Client: Which surface of my target, the HK97 gp10 family phage protein from Pseudochrobactrum, does this 80-residue minibinder cover?

Target: MVQQNFAAQVDAFVMQTQRRMLAAFRTAAQFVIEDMIDRVPVDTGFLRASVVVSLDGARPPDRPLSAGSKPKQYELNPQYTLAIAGAEIGNTIWASFTANYGAHVEYGTNGRQGRGMVRLAAQNWPVHVARASDEVRKQSGA

Starting binder: SEEERKALVRAAFLNLAKLYKNLLNAVSVSEEGDPEPEVHQTYKKVPEDDDEELTEEEKEEAKAFIRYISDPAEEYLSLL

Consultant: It covers a largely hydrophobic helical face, including target F6, F13, M21 and F25, and reaches target W125 and the strand around I93 and A95. Every structure and outcome here is a computed prediction, with no laboratory measurement behind it.

Client: Round one changes the binder by E4→P. Is that a help, a hindrance or neither?

Consultant: A large hindrance to predicted binding. Binder E4, in the first helix, has no steady target contact, yet with proline the binder has no reliably placed position. Proline may disturb the helix, but no contact of E4 explains the loss.

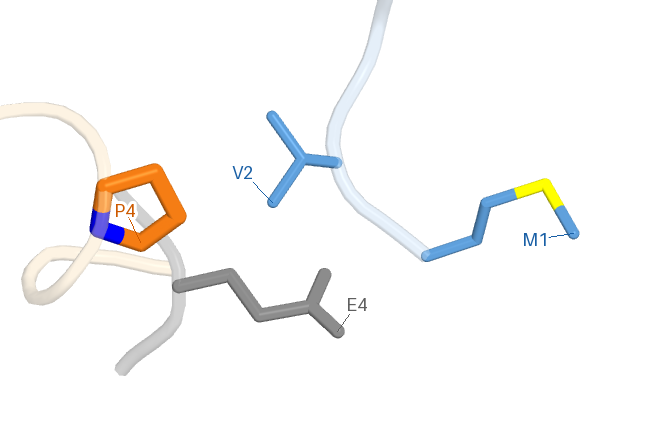
E4→P laid onto the earlier pose near target M1 and V2, with the old side chain gray, the new one orange and target residues blue. Here and below, any dashes link polar atoms that lie close in one sampled model; only those that persist from model to model count as bonds in the text.

Client: Does S28→P gain or lose affinity against the starting design?

Consultant: It loses a great deal of predicted affinity. Binder S28, in the first strand, makes backbone hydrogen bonds with target I93 and A95 and rests against W94. Proline has no backbone NH to donate, which may be why the variant finds no convincing placement.

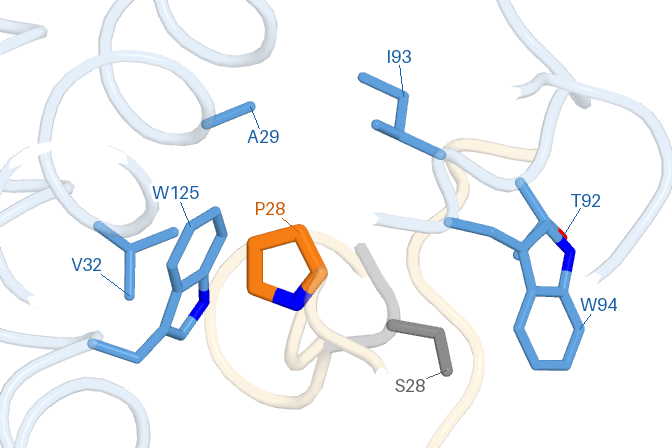
S28→P, with target T92, I93, W94 and W125.

Client: Could you say whether N15→Y/E36→L is favorable?

Consultant: Yes, strongly favorable for predicted binding, and it becomes the current lead. In the binder's first helix, N15 only grazes target Q18, whereas tyrosine hydrogen-bonds to it and lies against target V14. Binder loop residue E36 has no steady partner, whereas leucine meets target P61 and S96.

The binder also shifts, bringing its V27, E32 and P37 against target A122, Y107 and E106 respectively, while its A26 and S28 give up backbone bonds to target I93. Both new side chains plausibly bury more surface, but neither can take the credit alone.

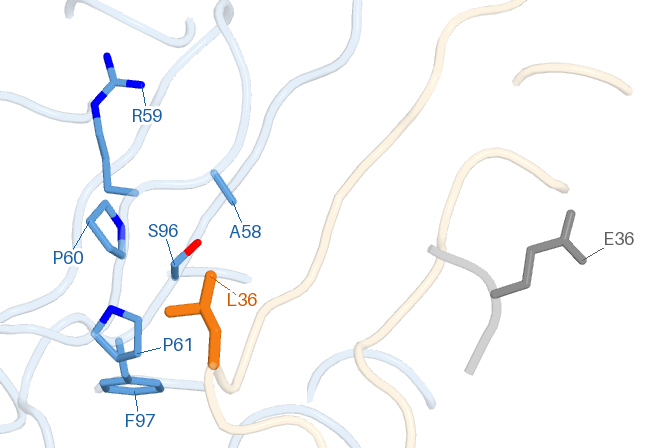
E36→L, with the old binder laid onto the new pose beside target R59, P61 and S96.

Client: I'm thinking about L36→A/R67→I on that lead. Worth it?

Consultant: Probably not; binding is predicted to fall sharply. Alanine gives up the leucine's contacts with target P61 and S96. Binder R67, in the second helix, only brushes target R137, but isoleucine sits among target F25, A29, I93 and W125, bonding to the I93 backbone. The binder is docked differently, so these appealing contacts probably come at the expense of the earlier arrangement.

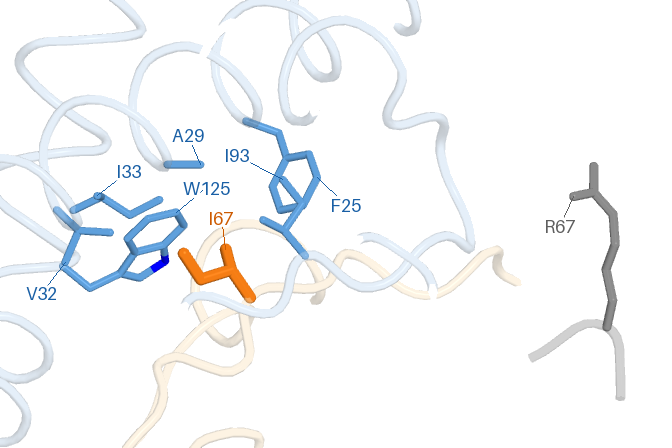
R67→I, with the old binder laid onto the new pose near target F25, A29, I93 and W125.

Client: Label Y15→K/Y68→F as gain, loss or neutral.

Consultant: A large predicted loss. Lysine only skims target V14 and Q18, where the tyrosine has packing and a hydrogen bond. In the binder's second helix, phenylalanine stays against target S133, D134 and R137 but lacks the hydrogen bonds to the latter two. Binder E32, P37 and E38 lose contacts too. Either change could be responsible.

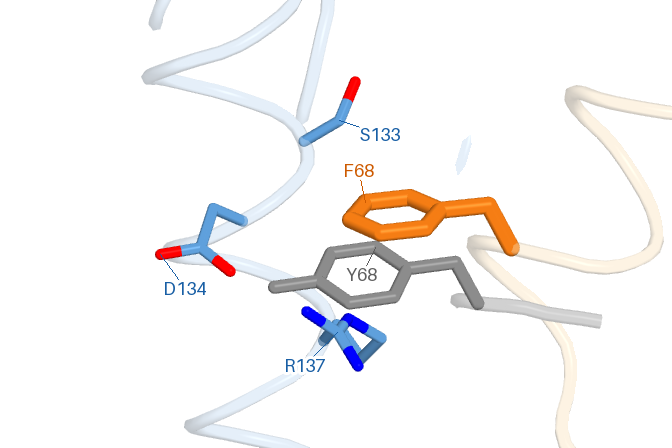
Y68→F, with target S133, D134 and R137.

Client: What's the binding verdict on E4→D in round six?

Consultant: Unfavorable: much weaker predicted binding. Aspartate touches target Q3, where glutamate has no steady partner, while far away binder P37 leaves target E106 and binder E38 leaves target S96. Aspartate, like proline, suits a helix less well than glutamate, but the local contacts don't explain so large a drop.

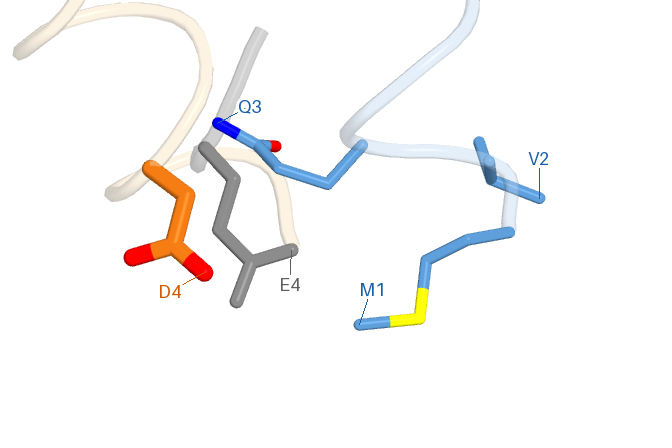
E4→D, with target M1, V2 and Q3.

Client: Does S70→P help, hinder or do neither?

Consultant: It is predicted to hinder binding badly. Binder S70, in the loop after the second helix, sits against target T17 and hydrogen-bonds to it. Proline loses that bond and makes only glancing contact with target R20, S140 and G141 as the pose shifts. A small polar side chain may be what locates this loop.

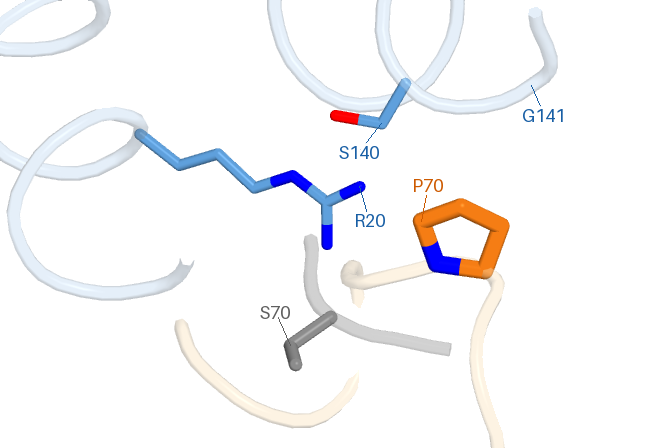
S70→P, with the old binder laid onto the new pose near target R20, S140 and G141.

Client: Does L36→N/K45→L gain or lose affinity compared with the current lead?

Consultant: Neither; predicted affinity is about the same, so the pair is not kept. Asparagine scarcely reaches target P61 and drops S96. Binder loop residue K45 lies against target I89 and G90, while leucine there meets target F25 and I89 and bonds to the G90 backbone. A gain may offset a loss, or both changes may matter little.

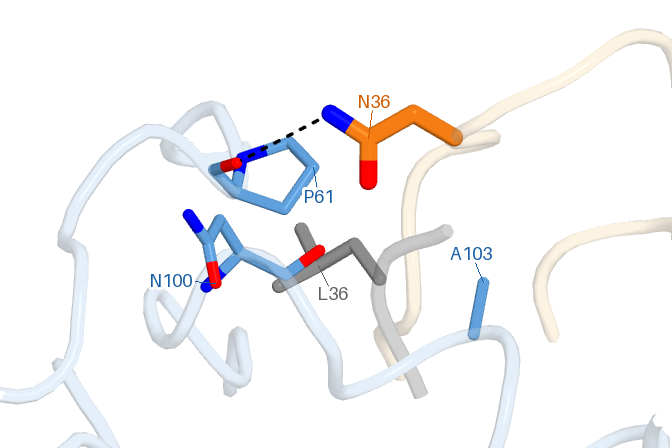
L36→N, with the old binder laid onto the new pose near target P61, N100 and A103.

Client: Would you call S70→F a favorable change?

Consultant: No, it is unfavorable for predicted binding. Phenylalanine lies against target F13, Q16 and R20, but the serine's hydrogen bond to target T17 is gone and the binder shifts. As with proline, the missing bond is a plausible cause, and extra bulk doesn't appear to make up for it.

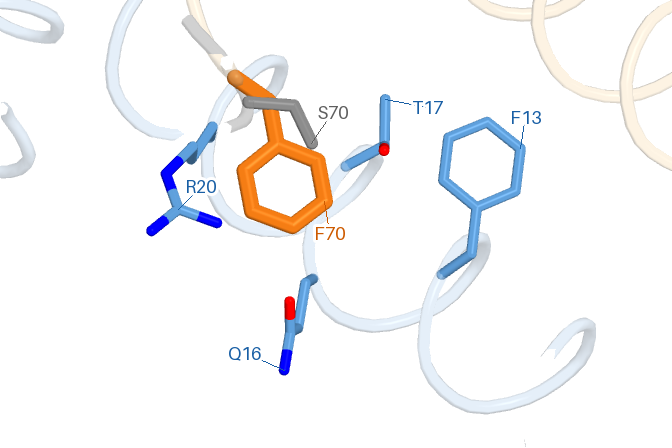
S70→F, with target F13, Q16, T17 and R20.

Client: Round ten is V39→S. Is it worth making?

Consultant: Probably not; a steep fall in binding is expected. Binder V39, in the second strand, nestles against target V32 and M36 and pairs with the backbone of target A95. Serine loses those contacts and bonds to the backbone of target F97 in a shifted pose. Valine, being nonpolar and well suited to strands, probably keeps the pairing aligned.

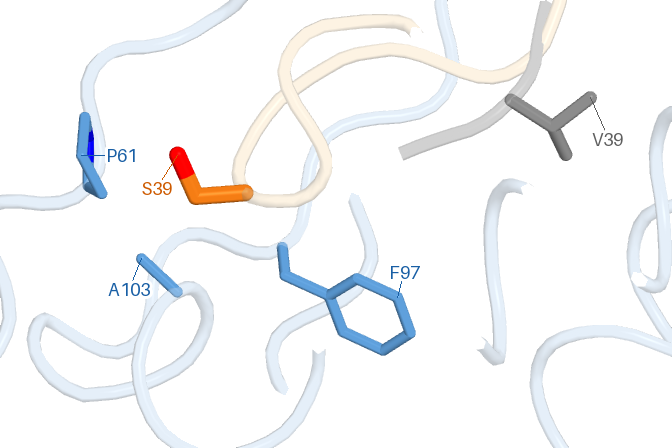
V39→S, with the old binder laid onto the new pose near target P61, F97 and A103.

Client: Is E32→T a gain, a loss or neutral?

Consultant: A loss in predicted binding. Binder loop residue E32 leans on target Y107, whereas threonine meets target P61. The binder shifts, recovering the starting backbone bonds to target I93 but parting its P37 from target E106. The longer glutamate may be better able to reach the aromatic ring.

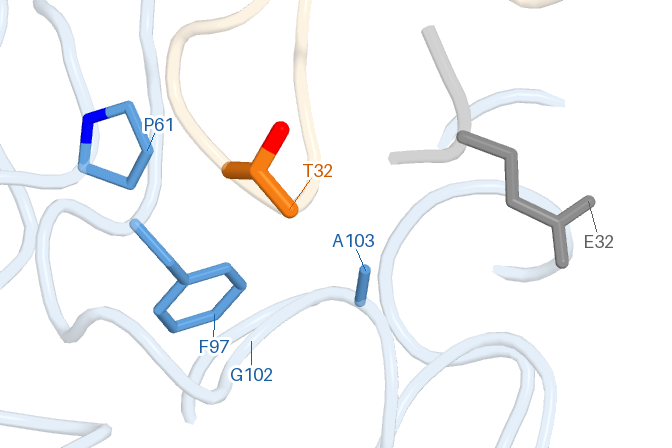
E32→T, with the old binder laid onto the new pose near target P61, F97 and G102.

Client: And the verdict on its neighbor, E31→P?

Consultant: Unfavorable: weaker modelled binding. Binder E31 has a backbone hydrogen bond to target Y107, which proline trades for packing against target E106, Y107 and V118. The pose moves much as in the previous round, and binder E32 leaves target Y107. The rigid ring may impose a less suitable shape on this loop.

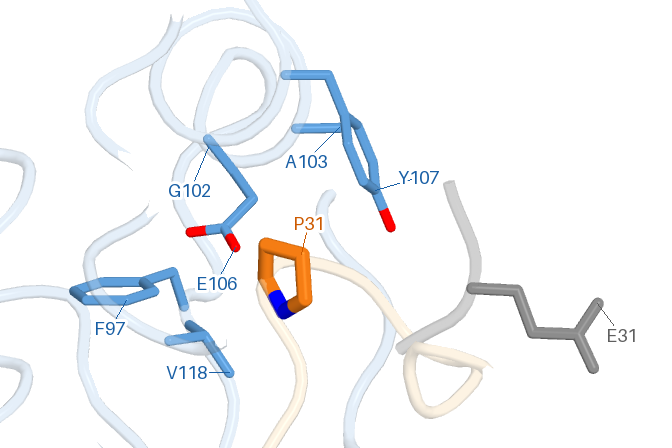
E31→P, with the old binder laid onto the new pose near target E106, Y107 and V118.

Client: Is I69→L/Y76→F a help, a hindrance or neither?

Consultant: A hindrance, by prediction. In the binder's second helix, leucine keeps the isoleucine's contacts with target R20 and M21 and adds S133 and V136. In its third helix, phenylalanine covers target F6, Q9, V10 and F13 just as tyrosine does. Nothing local explains the decline, though binder E32 loses target Y107, and binder E38 loses target W94 and S96.

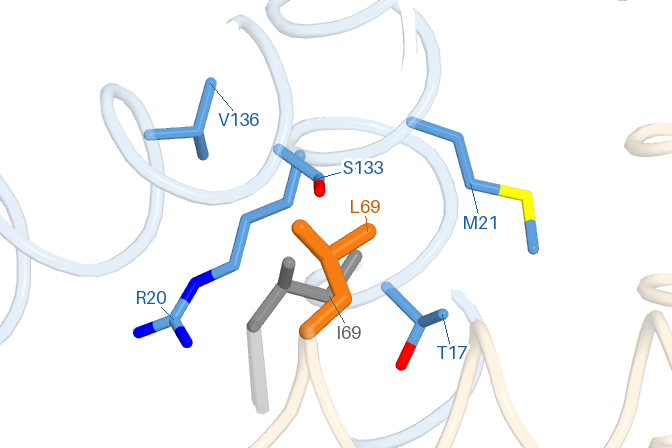
I69→L, with target R20, M21, S133 and V136.

Client: Explain whether Q41→F gains or loses affinity.

Consultant: It gains predicted affinity and joins N15→Y/E36→L in the current lead. Binder Q41, in the second strand, touches target A29 and W125 and pairs with the backbone of target I93. Phenylalanine keeps all that and adds packing with target F25, V32, I33 and I93, plausibly filling a hydrophobic pocket. Elsewhere, binder E38 gains a salt bridge to target R59, which may contribute.

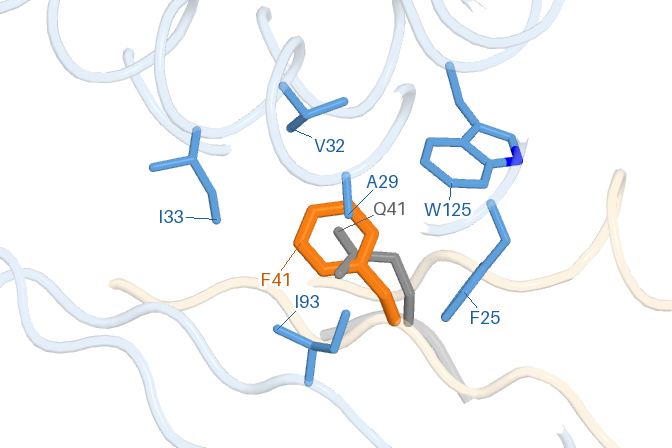
Q41→F, with target F25, A29, V32, I33, I93 and W125.

Client: On that lead, is I66→V/Y68→E favorable?

Consultant: It is neutral for predicted binding and is not kept. In the binder's second helix, valine touches target F13 and T17 just as isoleucine does. Glutamate keeps the backbone bond to target R137, but loses the tyrosine's packing and replaces its hydrogen bond to target D134 with a close approach of like charges. That looks costly, and the contacts don't explain why it is tolerated.

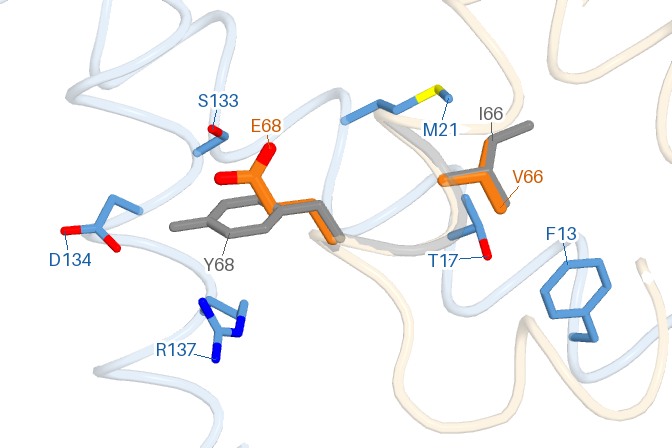
I66→V/Y68→E, with target F13, T17, S133, D134 and R137.

Client: What about F41→N? Worth it?

Consultant: Not for binding; no real change is expected, and phenylalanine stays. Asparagine retains target F25, A29 and W125 and the backbone bond to target I93, but no longer reaches V32 or I33. The salt bridge to target R59 goes too. Since a small polar residue does about as well, neither pocket filling nor that bridge fully explains the advantage over glutamine.

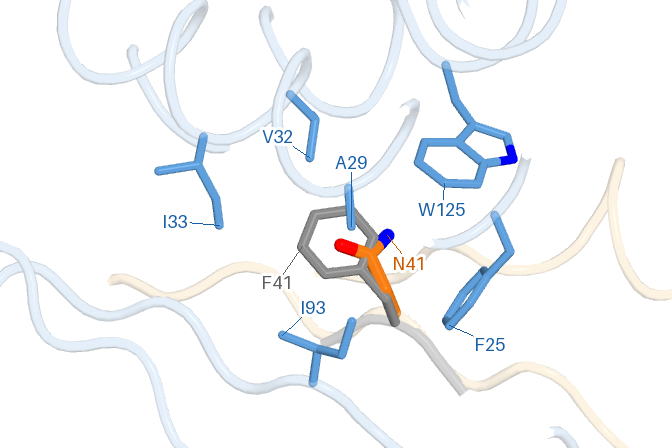
F41→N, with target F25, A29, I93 and W125.

Client: Which design comes out best overall?

Consultant: The one carrying N15→Y/E36→L/Q41→F. It is predicted to bind far better than the start, and its interface is modelled with confidence.

Final binder: SEEERKALVRAAFLYLAKLYKNLLNAVSVSEEGDPLPEVHFTYKKVPEDDDEELTEEEKEEAKAFIRYISDPAEEYLSLL

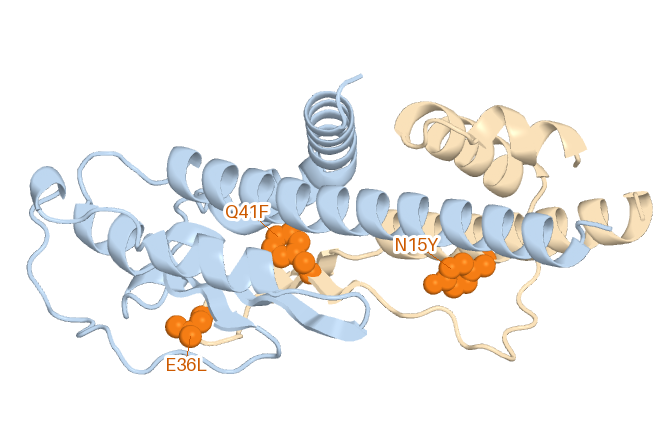
The whole final complex, with the target pale blue, the binder pale orange and the side chains of N15→Y/E36→L/Q41→F as orange spheres.

Client: So what does this target want from a binder?

Consultant: The predictions favor nonpolar cover for its helical face, supplied by binder L8, L16, L19, L23 and Y76 over target F6 through F25. They also favor backbone pairing of binder P37, V39 and F41 with target F97, A95 and I93. Binder position 39 appears to need a nonpolar side chain suited to a strand. At 41, phenylalanine beats glutamine, though asparagine does about as well as phenylalanine.

Tyrosine at binder 15 and leucine at 36 are favored as a pair, although asparagine at 36 is tolerated alongside K45→L. In the binder's loops, the predictions prefer serine at 70, bonded to target T17, and glutamates at 31 and 32 beside target Y107. Binder 66 and 68 tolerate valine and glutamate together.

They argue against proline at binder 4, 28, 31 or 70, phenylalanine at 70, serine at 39 and threonine at 32. Even the mild-looking E4→D and I69→L/Y76→F fare poorly. Many of the losing variants pull binder E32, P37 or E38 off their target partners, so the predictions favor keeping that stretch seated whatever else changes.